# A nanobody interface with a Clostridiaceae sulfurtransferase

The target was a rhodanese-related sulfurtransferase from Clostridiaceae, possibly a single domain of it.

Target sequence: MLIIEVLQEWYKNISKSSISTGIQIETTDNCGWCVCIDLFDTAYETKNFDTVCVRKSDDNWFKCIKENGLFKGCGGIQNLEDILNVFYCWIK

Starting nanobody (VHH): QLQLVESGGGLVQAGGSMRLSCAASRNLIGYILGWHRQAPGKQRELVAKIDGDYTHYADSVKGRFTISRDNTKNTVYLQMNSLKVEDTAVYYCAAVFYYTHRHYWGQGTQVTVSS

A model of the two together, with the target as the first chain:
Amino acid sequence: MLIIEVLQEWYKNISKSSISTGIQIETTDNCGWCVCIDLFDTAYETKNFDTVCVRKSDDNWFKCIKENGLFKGCGGIQNLEDILNVFYCWIK
Amino acid sequence: QLQLVESGGGLVQAGGSMRLSCAASRNLIGYILGWHRQAPGKQRELVAKIDGDYTHYADSVKGRFTISRDNTKNTVYLQMNSLKVEDTAVYYCAAVFYYTHRHYWGQGTQVTVSS
């Protein structure tokens, strides 16, 4: 299953049962990515998440945390899919 | 800080109607607004939400309930028609500010539908 289809199905399901603001994906000033996913009012709000931190180089890195009801991921220019796969593996 | 206060709950016979109100302490522009309910022994569930002109309803209330908002009064409403015993629950007003993802909840108002 493609990661885009996973995100679409996740949001479809939680949007029927919550007022969550959903998924935000933004570029950063440092040629990278920032992902913020609103877990409040969803079944994932209280689900445990272990921080993921991977650094291979200045341009190849990502970090994902769950904090204050939000999934937050950031990473280098080529690391968007790494961030989203962390989220996918966690919700599966 | 946004404060939300529900009113309008109470006892109603099955088949009847009731309107819930939720007064907000400030302007609601930029908020997604919703009504949730929690029946005894059950998980809290979304009943209806409104985001600008977009509305969404749980399947169990479609055609019977209507969410609306009055931005000049900073108030959200839930019009409940054709009430059923199964609609008995505590009803909560909820809001989230889109730009900060900050969620706010009221303390709830009891709705009891008698047969």

The site on the target ran from a helix (Ser15 to Ser17) into a loop (Ser18, Ile19, Ser20, Thr21), beside strand residues Gln24, Cys36, Asp38 and Leu70 and loop residues Phe40 and Asp41. Numbering is sequential along each chain and follows no antibody scheme.

All structures and binding effects here were computed, and none were measured. Each design made swaps in the binder and was compared with the current lead, the best design up to that point.

## The binder around target Thr21

The first design was Ile32Val + His101Arg. Ile32 in CDR1 had rested against target Ile19 and Thr21, while His101 in CDR3 had hydrogen-bonded to target Thr21 and Gln24 and touched Leu70. The calculation disfavored the pair. The complex could not be modelled reliably, and neither swap could be singled out.

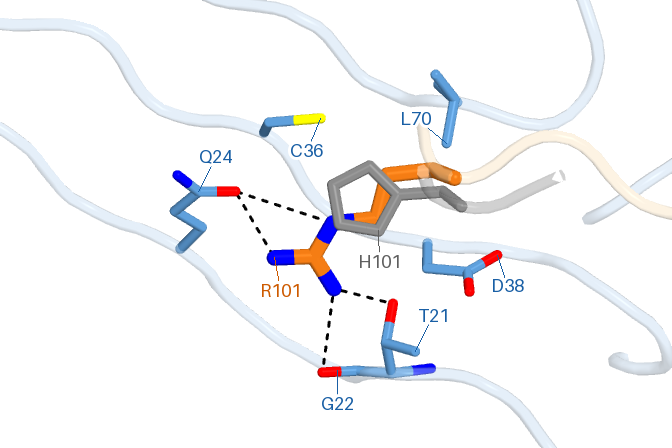
His101Arg near target Thr21, Gln24 and Leu70, with the old side chain gray, the new one orange and target residues blue. Here and below, any dashes link polar atoms that lie close in one sampled model; the text goes by what most predictions agree on, which may be fewer bonds.

His101Tyr alone replaced the same partner of target Thr21, Gln24 and Leu70. Predicted binding was reduced. No dependable placement emerged, though histidine's compact ring, with two nitrogens, may suit these polar neighbours better than a longer phenol.

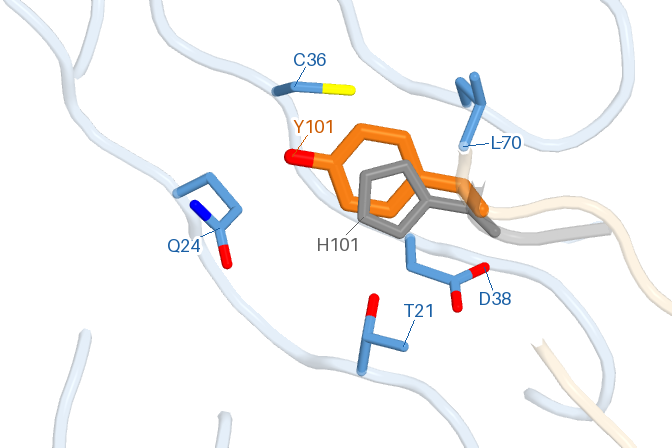
His101Tyr among target Thr21, Gln24, Asp38 and Leu70.

Val96Leu + Tyr98Met changed two CDR3 residues that lay against target Thr21, with Val96 also meeting target Ile19. The predicted effect was strongly negative. The binding geometry was uncertain, so crowding by the larger leucine was only a possibility.

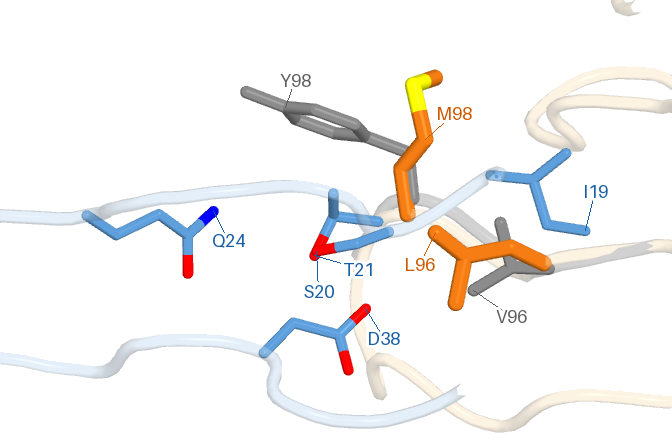
Val96Leu + Tyr98Met laid onto the earlier design's pose, near target Ile19, Thr21 and Gln24.

Tyr98Lys exchanged the ring lying against target Thr21 for a flexible, positively charged chain. This was computed to be favorable, and the design became the current lead. Lys98 only grazed target Thr21 and Gln24, so direct contacts did not explain the gain.

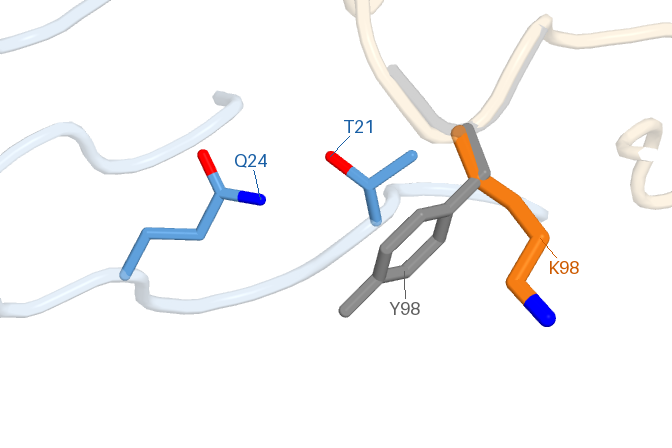
Tyr98Lys beside target Thr21 and Gln24.

## CDR3 at the target loops, CDR2 at the helix

His103Lys altered a CDR3 residue that had hydrogen-bonded to target Asp38 while fitting against Ile19, Asp38 and Phe40. Predicted binding fell sharply, and the binder could not be placed with confidence. A positive charge offered to the aspartate apparently could not substitute for the ring's shape.

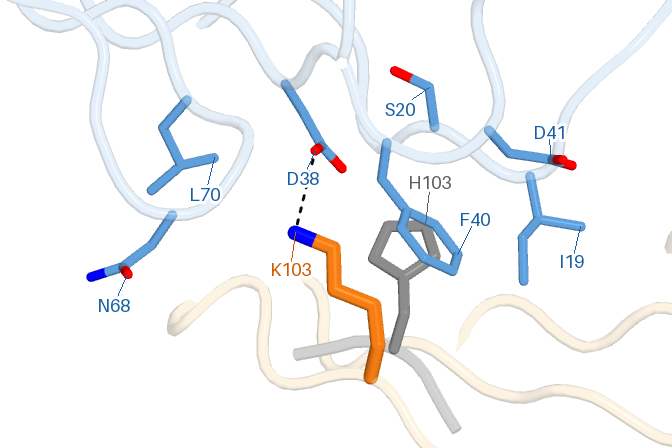
His103Lys near target Ile19, Asp38, Phe40 and Asp41.

In His56Gln + Phe97Tyr, the CDR2 histidine had leaned on target Lys16, and the CDR3 phenylalanine had just brushed target Thr21. The calculation favored the pair, and both swaps joined Lys98 in the current lead. Gln56 hydrogen-bonded to the backbone of target Ser15, while Tyr97 kept the same faint contact. This design alone could not show which swap mattered.

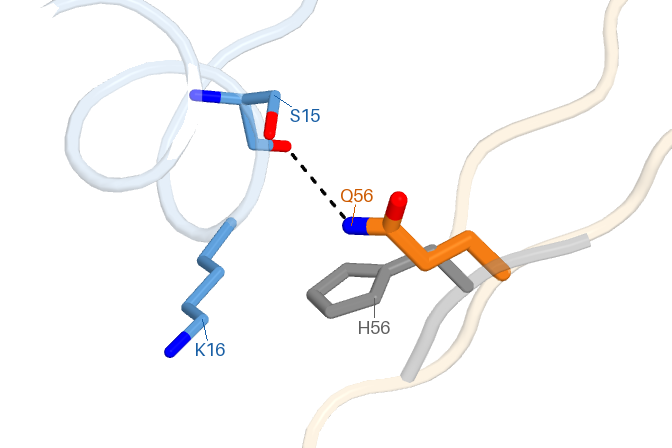
His56Gln beside target Ser15 and Lys16.

His103Trp enlarged the ring that sat among target Ile19, Asp38 and Phe40. It was computed to be highly unfavorable. Yet tryptophan kept a hydrogen bond to target Asp38 and touched Ile19, Ser20, Phe40 and Asp41, and binder Leu46 gained contact with target Ile19. The contacts did not account for the loss, although the bulkier ring may have strained the fit.

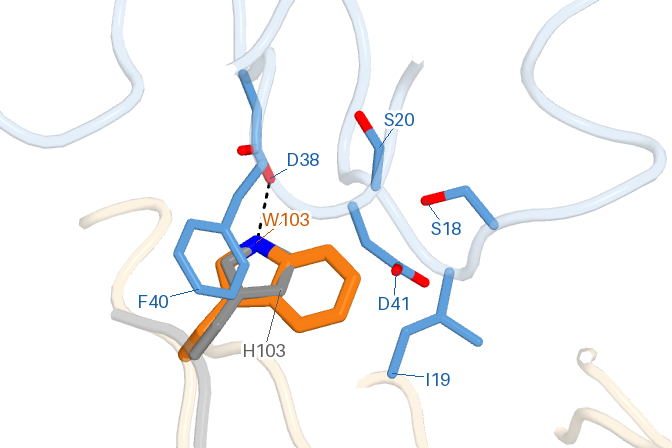
His103Trp among target Ile19, Ser20, Asp38, Phe40 and Asp41.

Ala94Ile + Tyr97Gln changed two CDR3 residues in light contact with target Ile19 and Thr21, respectively. Predicted binding was greatly reduced. Ile94 pressed against target Ile19 and Phe40, Gln97 had no stable partner, and binder His103 lost its packing against target Ile19 and Asp38. Isoleucine may have crowded the histidine, but removing the ring at 97 could also have contributed.

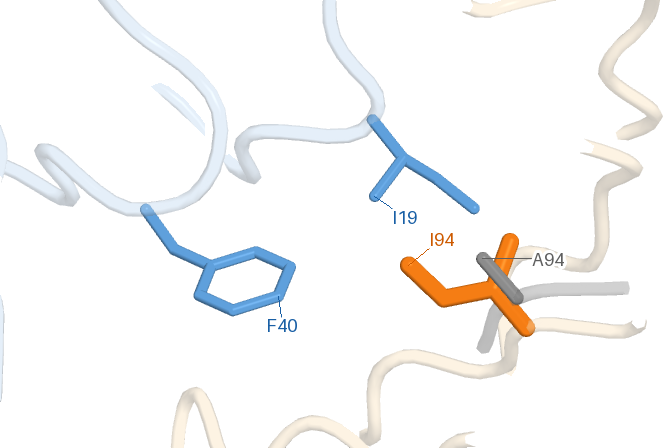
Ala94Ile next to target Ile19 and Phe40.

Val96Ala trimmed a side chain that had met both target Ile19 and Thr21. The predicted effect was positive, and Ala96 was carried into the current lead. Alanine retained only the contact with target Ile19. A methyl group may have let the target loop settle more comfortably than branched valine did.

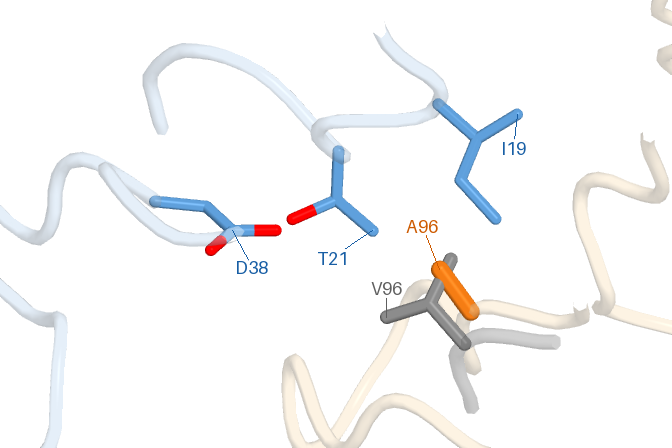
Val96Ala near target Ile19, Thr21 and Asp38.

His103Tyr put a phenol where histidine had engaged target Ile19, Asp38 and Phe40. The calculation strongly disfavored it. Tyrosine preserved those contacts and added hydrogen bonds to the target backbone at Ile19, Ser20 and Phe40. However, binder His101 lost a contact it had by then with target Asp38, and binder Trp105 parted from target Asp41. The longer side chain seemed to gain its bonds at its neighbours' expense.

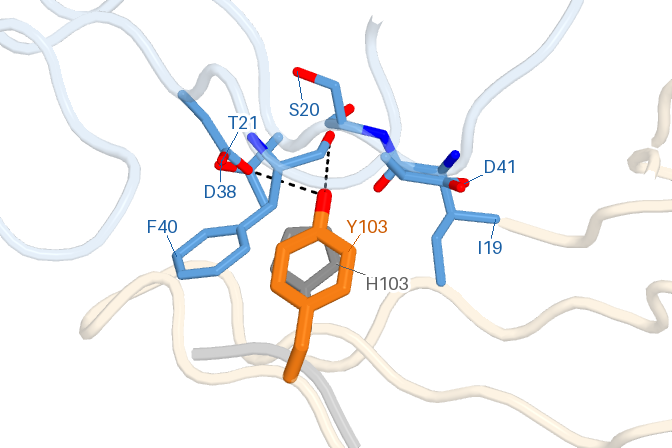
His103Tyr among target Ile19, Ser20, Asp38 and Phe40.

Gln56His restored the starting residue where glutamine had bonded to the backbone of target Ser15. Predicted binding was essentially unchanged, and the current lead kept Gln56. Histidine lay against target Lys16 and bonded to its backbone, apparently an even trade. This suggested that Phe97Tyr had supplied the earlier paired gain, although position 96 had changed in between.

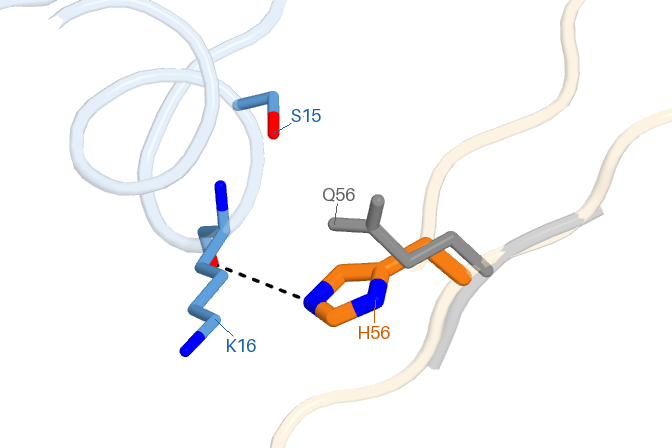
Gln56His beside target Ser15 and Lys16.

Tyr97Thr removed a ring that only skimmed target Thr21. The swap was computed to be unfavorable. Threonine made the same marginal contact, leaving the loss unexplained at the interface. The aromatic ring may instead have supported the shape of CDR3.

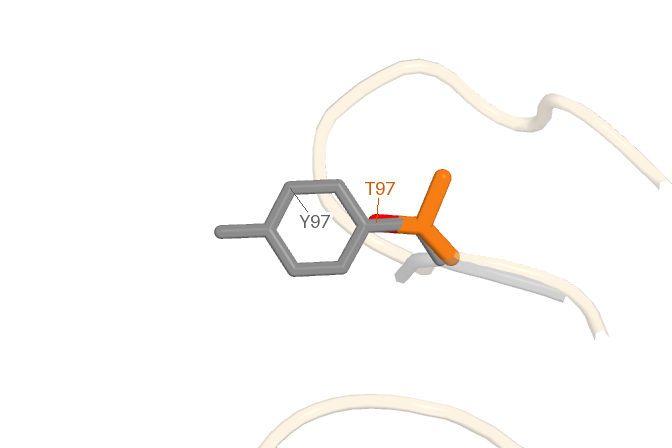
Tyr97Thr, with no target residue close enough to be drawn.

## The binder surface around target Ile19

Ile32Arg placed a long, charged side chain where isoleucine had covered target Ile19 and Thr21. Predicted binding declined. Arginine still touched target Ile19 and hydrogen-bonded to Tyr11 and the Ser20 backbone, but the Thr21 contact was gone. The new bonds probably did not repay the lost packing and the cost of drawing a charge out of water.

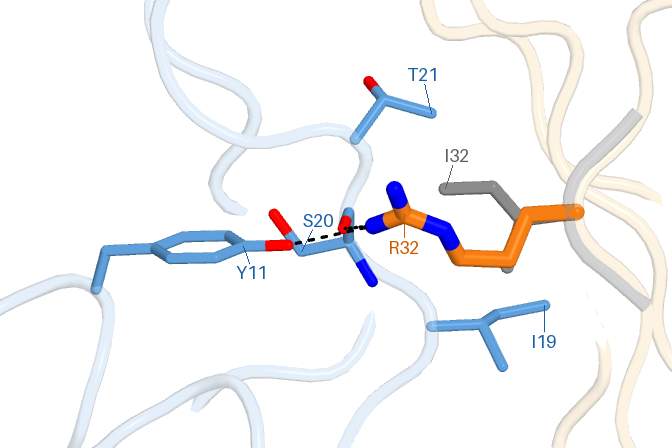
Ile32Arg near target Tyr11, Ile19, Ser20 and Thr21.

Gly34Glu added an acidic side chain at a CDR1 position that scarcely reached target Ile19. The predicted effect was severely negative, and no trustworthy arrangement of the complex emerged. Glycine may have left room for the target's nonpolar side chain, a space ill suited to a carboxylate.

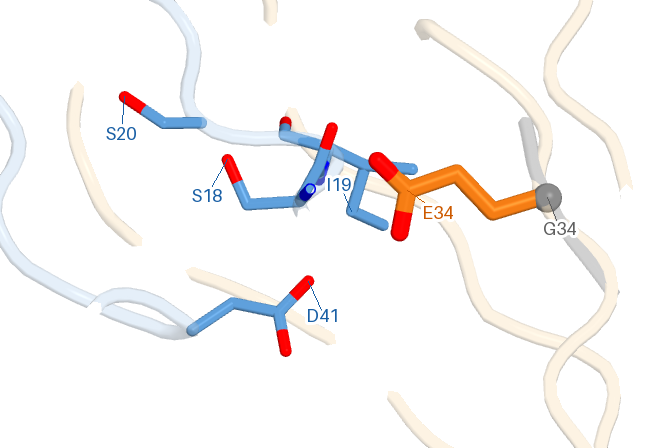
Gly34Glu laid onto the earlier design's pose, near target Ser18, Ile19, Ser20 and Asp41.

Ala94Leu enlarged another residue with only a glancing contact to target Ile19. This design was disfavored by the calculation. Leucine made fuller contact with that residue, but binder His36 lost its own, and binder Trp105 lost target Asp41. As with isoleucine here, added bulk appeared to displace other parts of the interface.

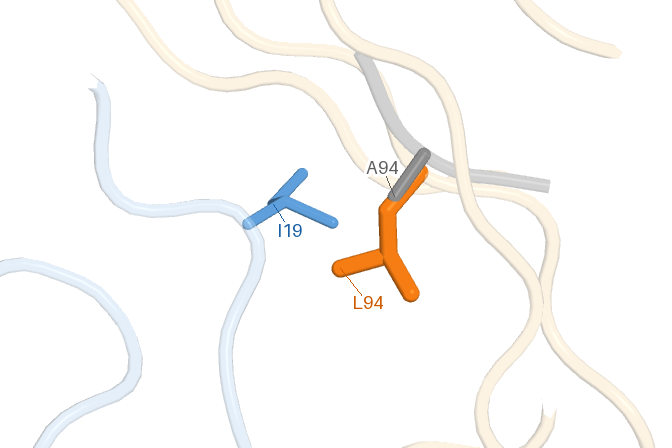
Ala94Leu next to target Ile19.

## The CDRs across the target's loops and strands

Tyr97Asp + His103Tyr changed both a loose neighbour of target Thr21 and the histidine set against target Ile19, Asp38 and Phe40. Predicted binding was much reduced. Asp97 remained peripheral, and Tyr103 again bonded to target Asp38 and the loop backbones, while binder His101 lost contact with Asp38. The tyrosine swap had caused a large predicted loss alone, so the aspartate's share was unclear.

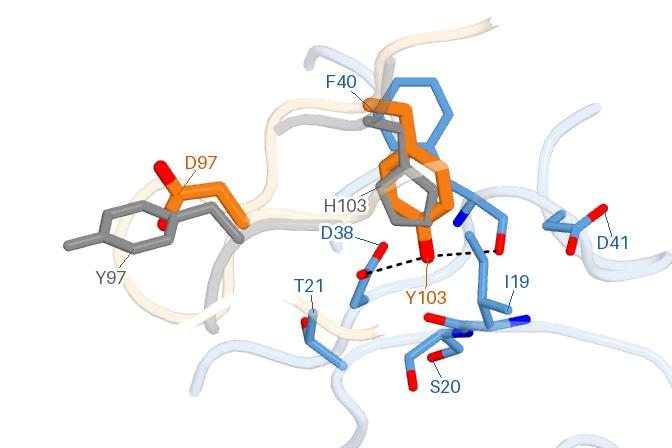
Tyr97Asp + His103Tyr with target Ile19, Thr21, Asp38 and Phe40.

Leu33Val + His103Val replaced a CDR1 residue at the fringe of target Ile19, along with the histidine bonded to target Asp38. The pair was computed to be very unfavorable and gave no reliable binding geometry. Valine's side chain cannot form that hydrogen bond, a plausible cause, though the swap at 33 was never tested separately.

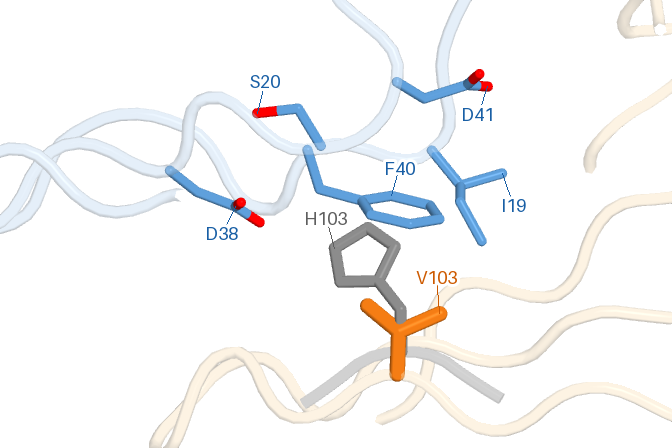
His103Val near target Ile19, Asp38 and Phe40.

In Lys49Tyr + Ala95Tyr, the CDR2 lysine had hydrogen-bonded to the backbone of target Ser15 and Ser18 and lain along Ile19, which the CDR3 alanine only brushed. The calculation heavily disfavored the design. Tyr49 touched target Ile19 without either bond, Tyr95 stayed marginal, and binder His103 lost its packing against target Asp38. Lysine's amine probably suited the backbone carbonyls at the helix end, but bulk at 95 may also have hurt.

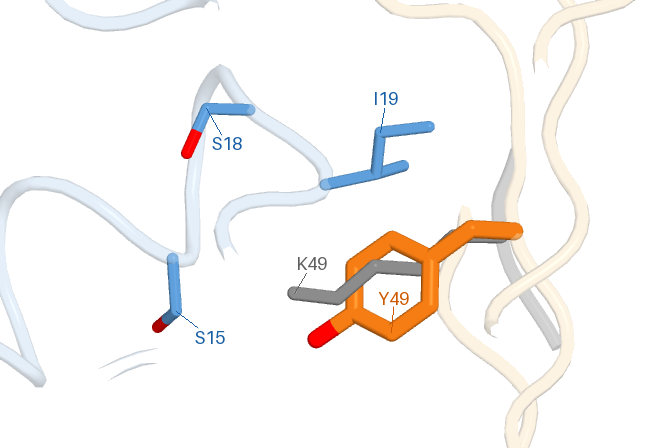
Lys49Tyr beside target Ser15, Ser18 and Ile19.

Ile32Lys + His101Tyr replaced the isoleucine against target Ile19 and Thr21 and the histidine that bonded to target Thr21 and Gln24 and touched Asp38 and Leu70. The predicted effect was large and negative. Lys32 met target Ile19 and bonded to Tyr11 and the Ser20 backbone. Tyr101 bonded to target Gln24 and lay against it, Cys36, Asp38 and Leu70. Neither retained target Thr21, which may have contributed to the loss.

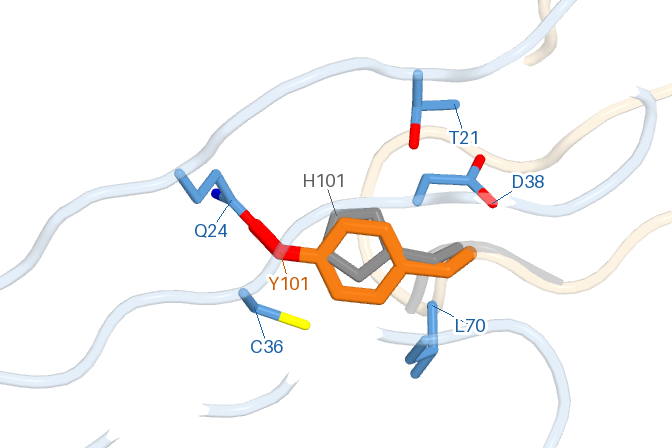
His101Tyr among target Thr21, Gln24, Cys36, Asp38 and Leu70.

## The whole interface

The best design overall carried His56Gln + Val96Ala + Phe97Tyr + Tyr98Lys. Its predicted binding was greatly improved over the start, and its interface was modelled with moderate confidence.

Final sequence: QLQLVESGGGLVQAGGSMRLSCAASRNLIGYILGWHRQAPGKQRELVAKIDGDYTQYADSVKGRFTISRDNTKNTVYLQMNSLKVEDTAVYYCAAAYKYTHRHYWGQGTQVTVSS

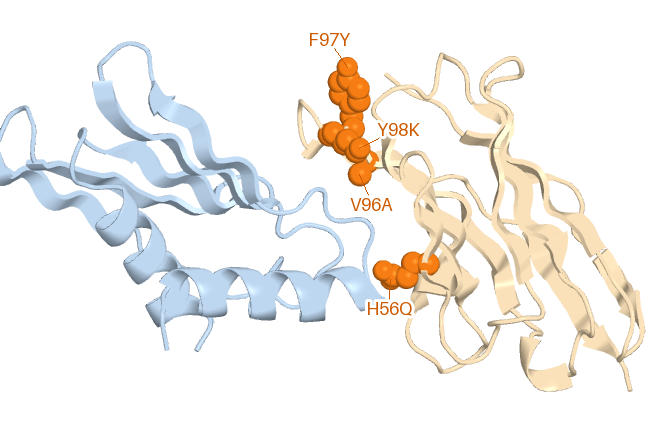
The final complex, with the target pale blue, the binder pale orange and the side chains that differ from the start as orange spheres.

The predictions favored a binder that surrounded target Ile19 without crowding it. Binder Ile32, His36, Lys49, Ala96 and His103 supplied that enclosure, with small residues preferred at 34, 94 and 96, and nonpolar isoleucine preferred to a long charged chain at 32. In the framework, Leu46 met target Ser17 and Ser18, while His36 and Trp105 engaged target Asp41, though none of the three was varied.

For polar contacts, the calculation favored keeping binder Lys49 at the target's helix end, His101 between target Thr21 and Gln24, and especially His103 at target Asp38, where every design with a replacement fared far worse. At the binder's edge, it accepted glutamine or histidine at 56 and preferred an aromatic residue, probably tyrosine, at 97 and lysine over tyrosine at 98. The predictions argued against adding bulk around target Ile19 or replacing either CDR3 histidine, even when the new side chain made more contacts.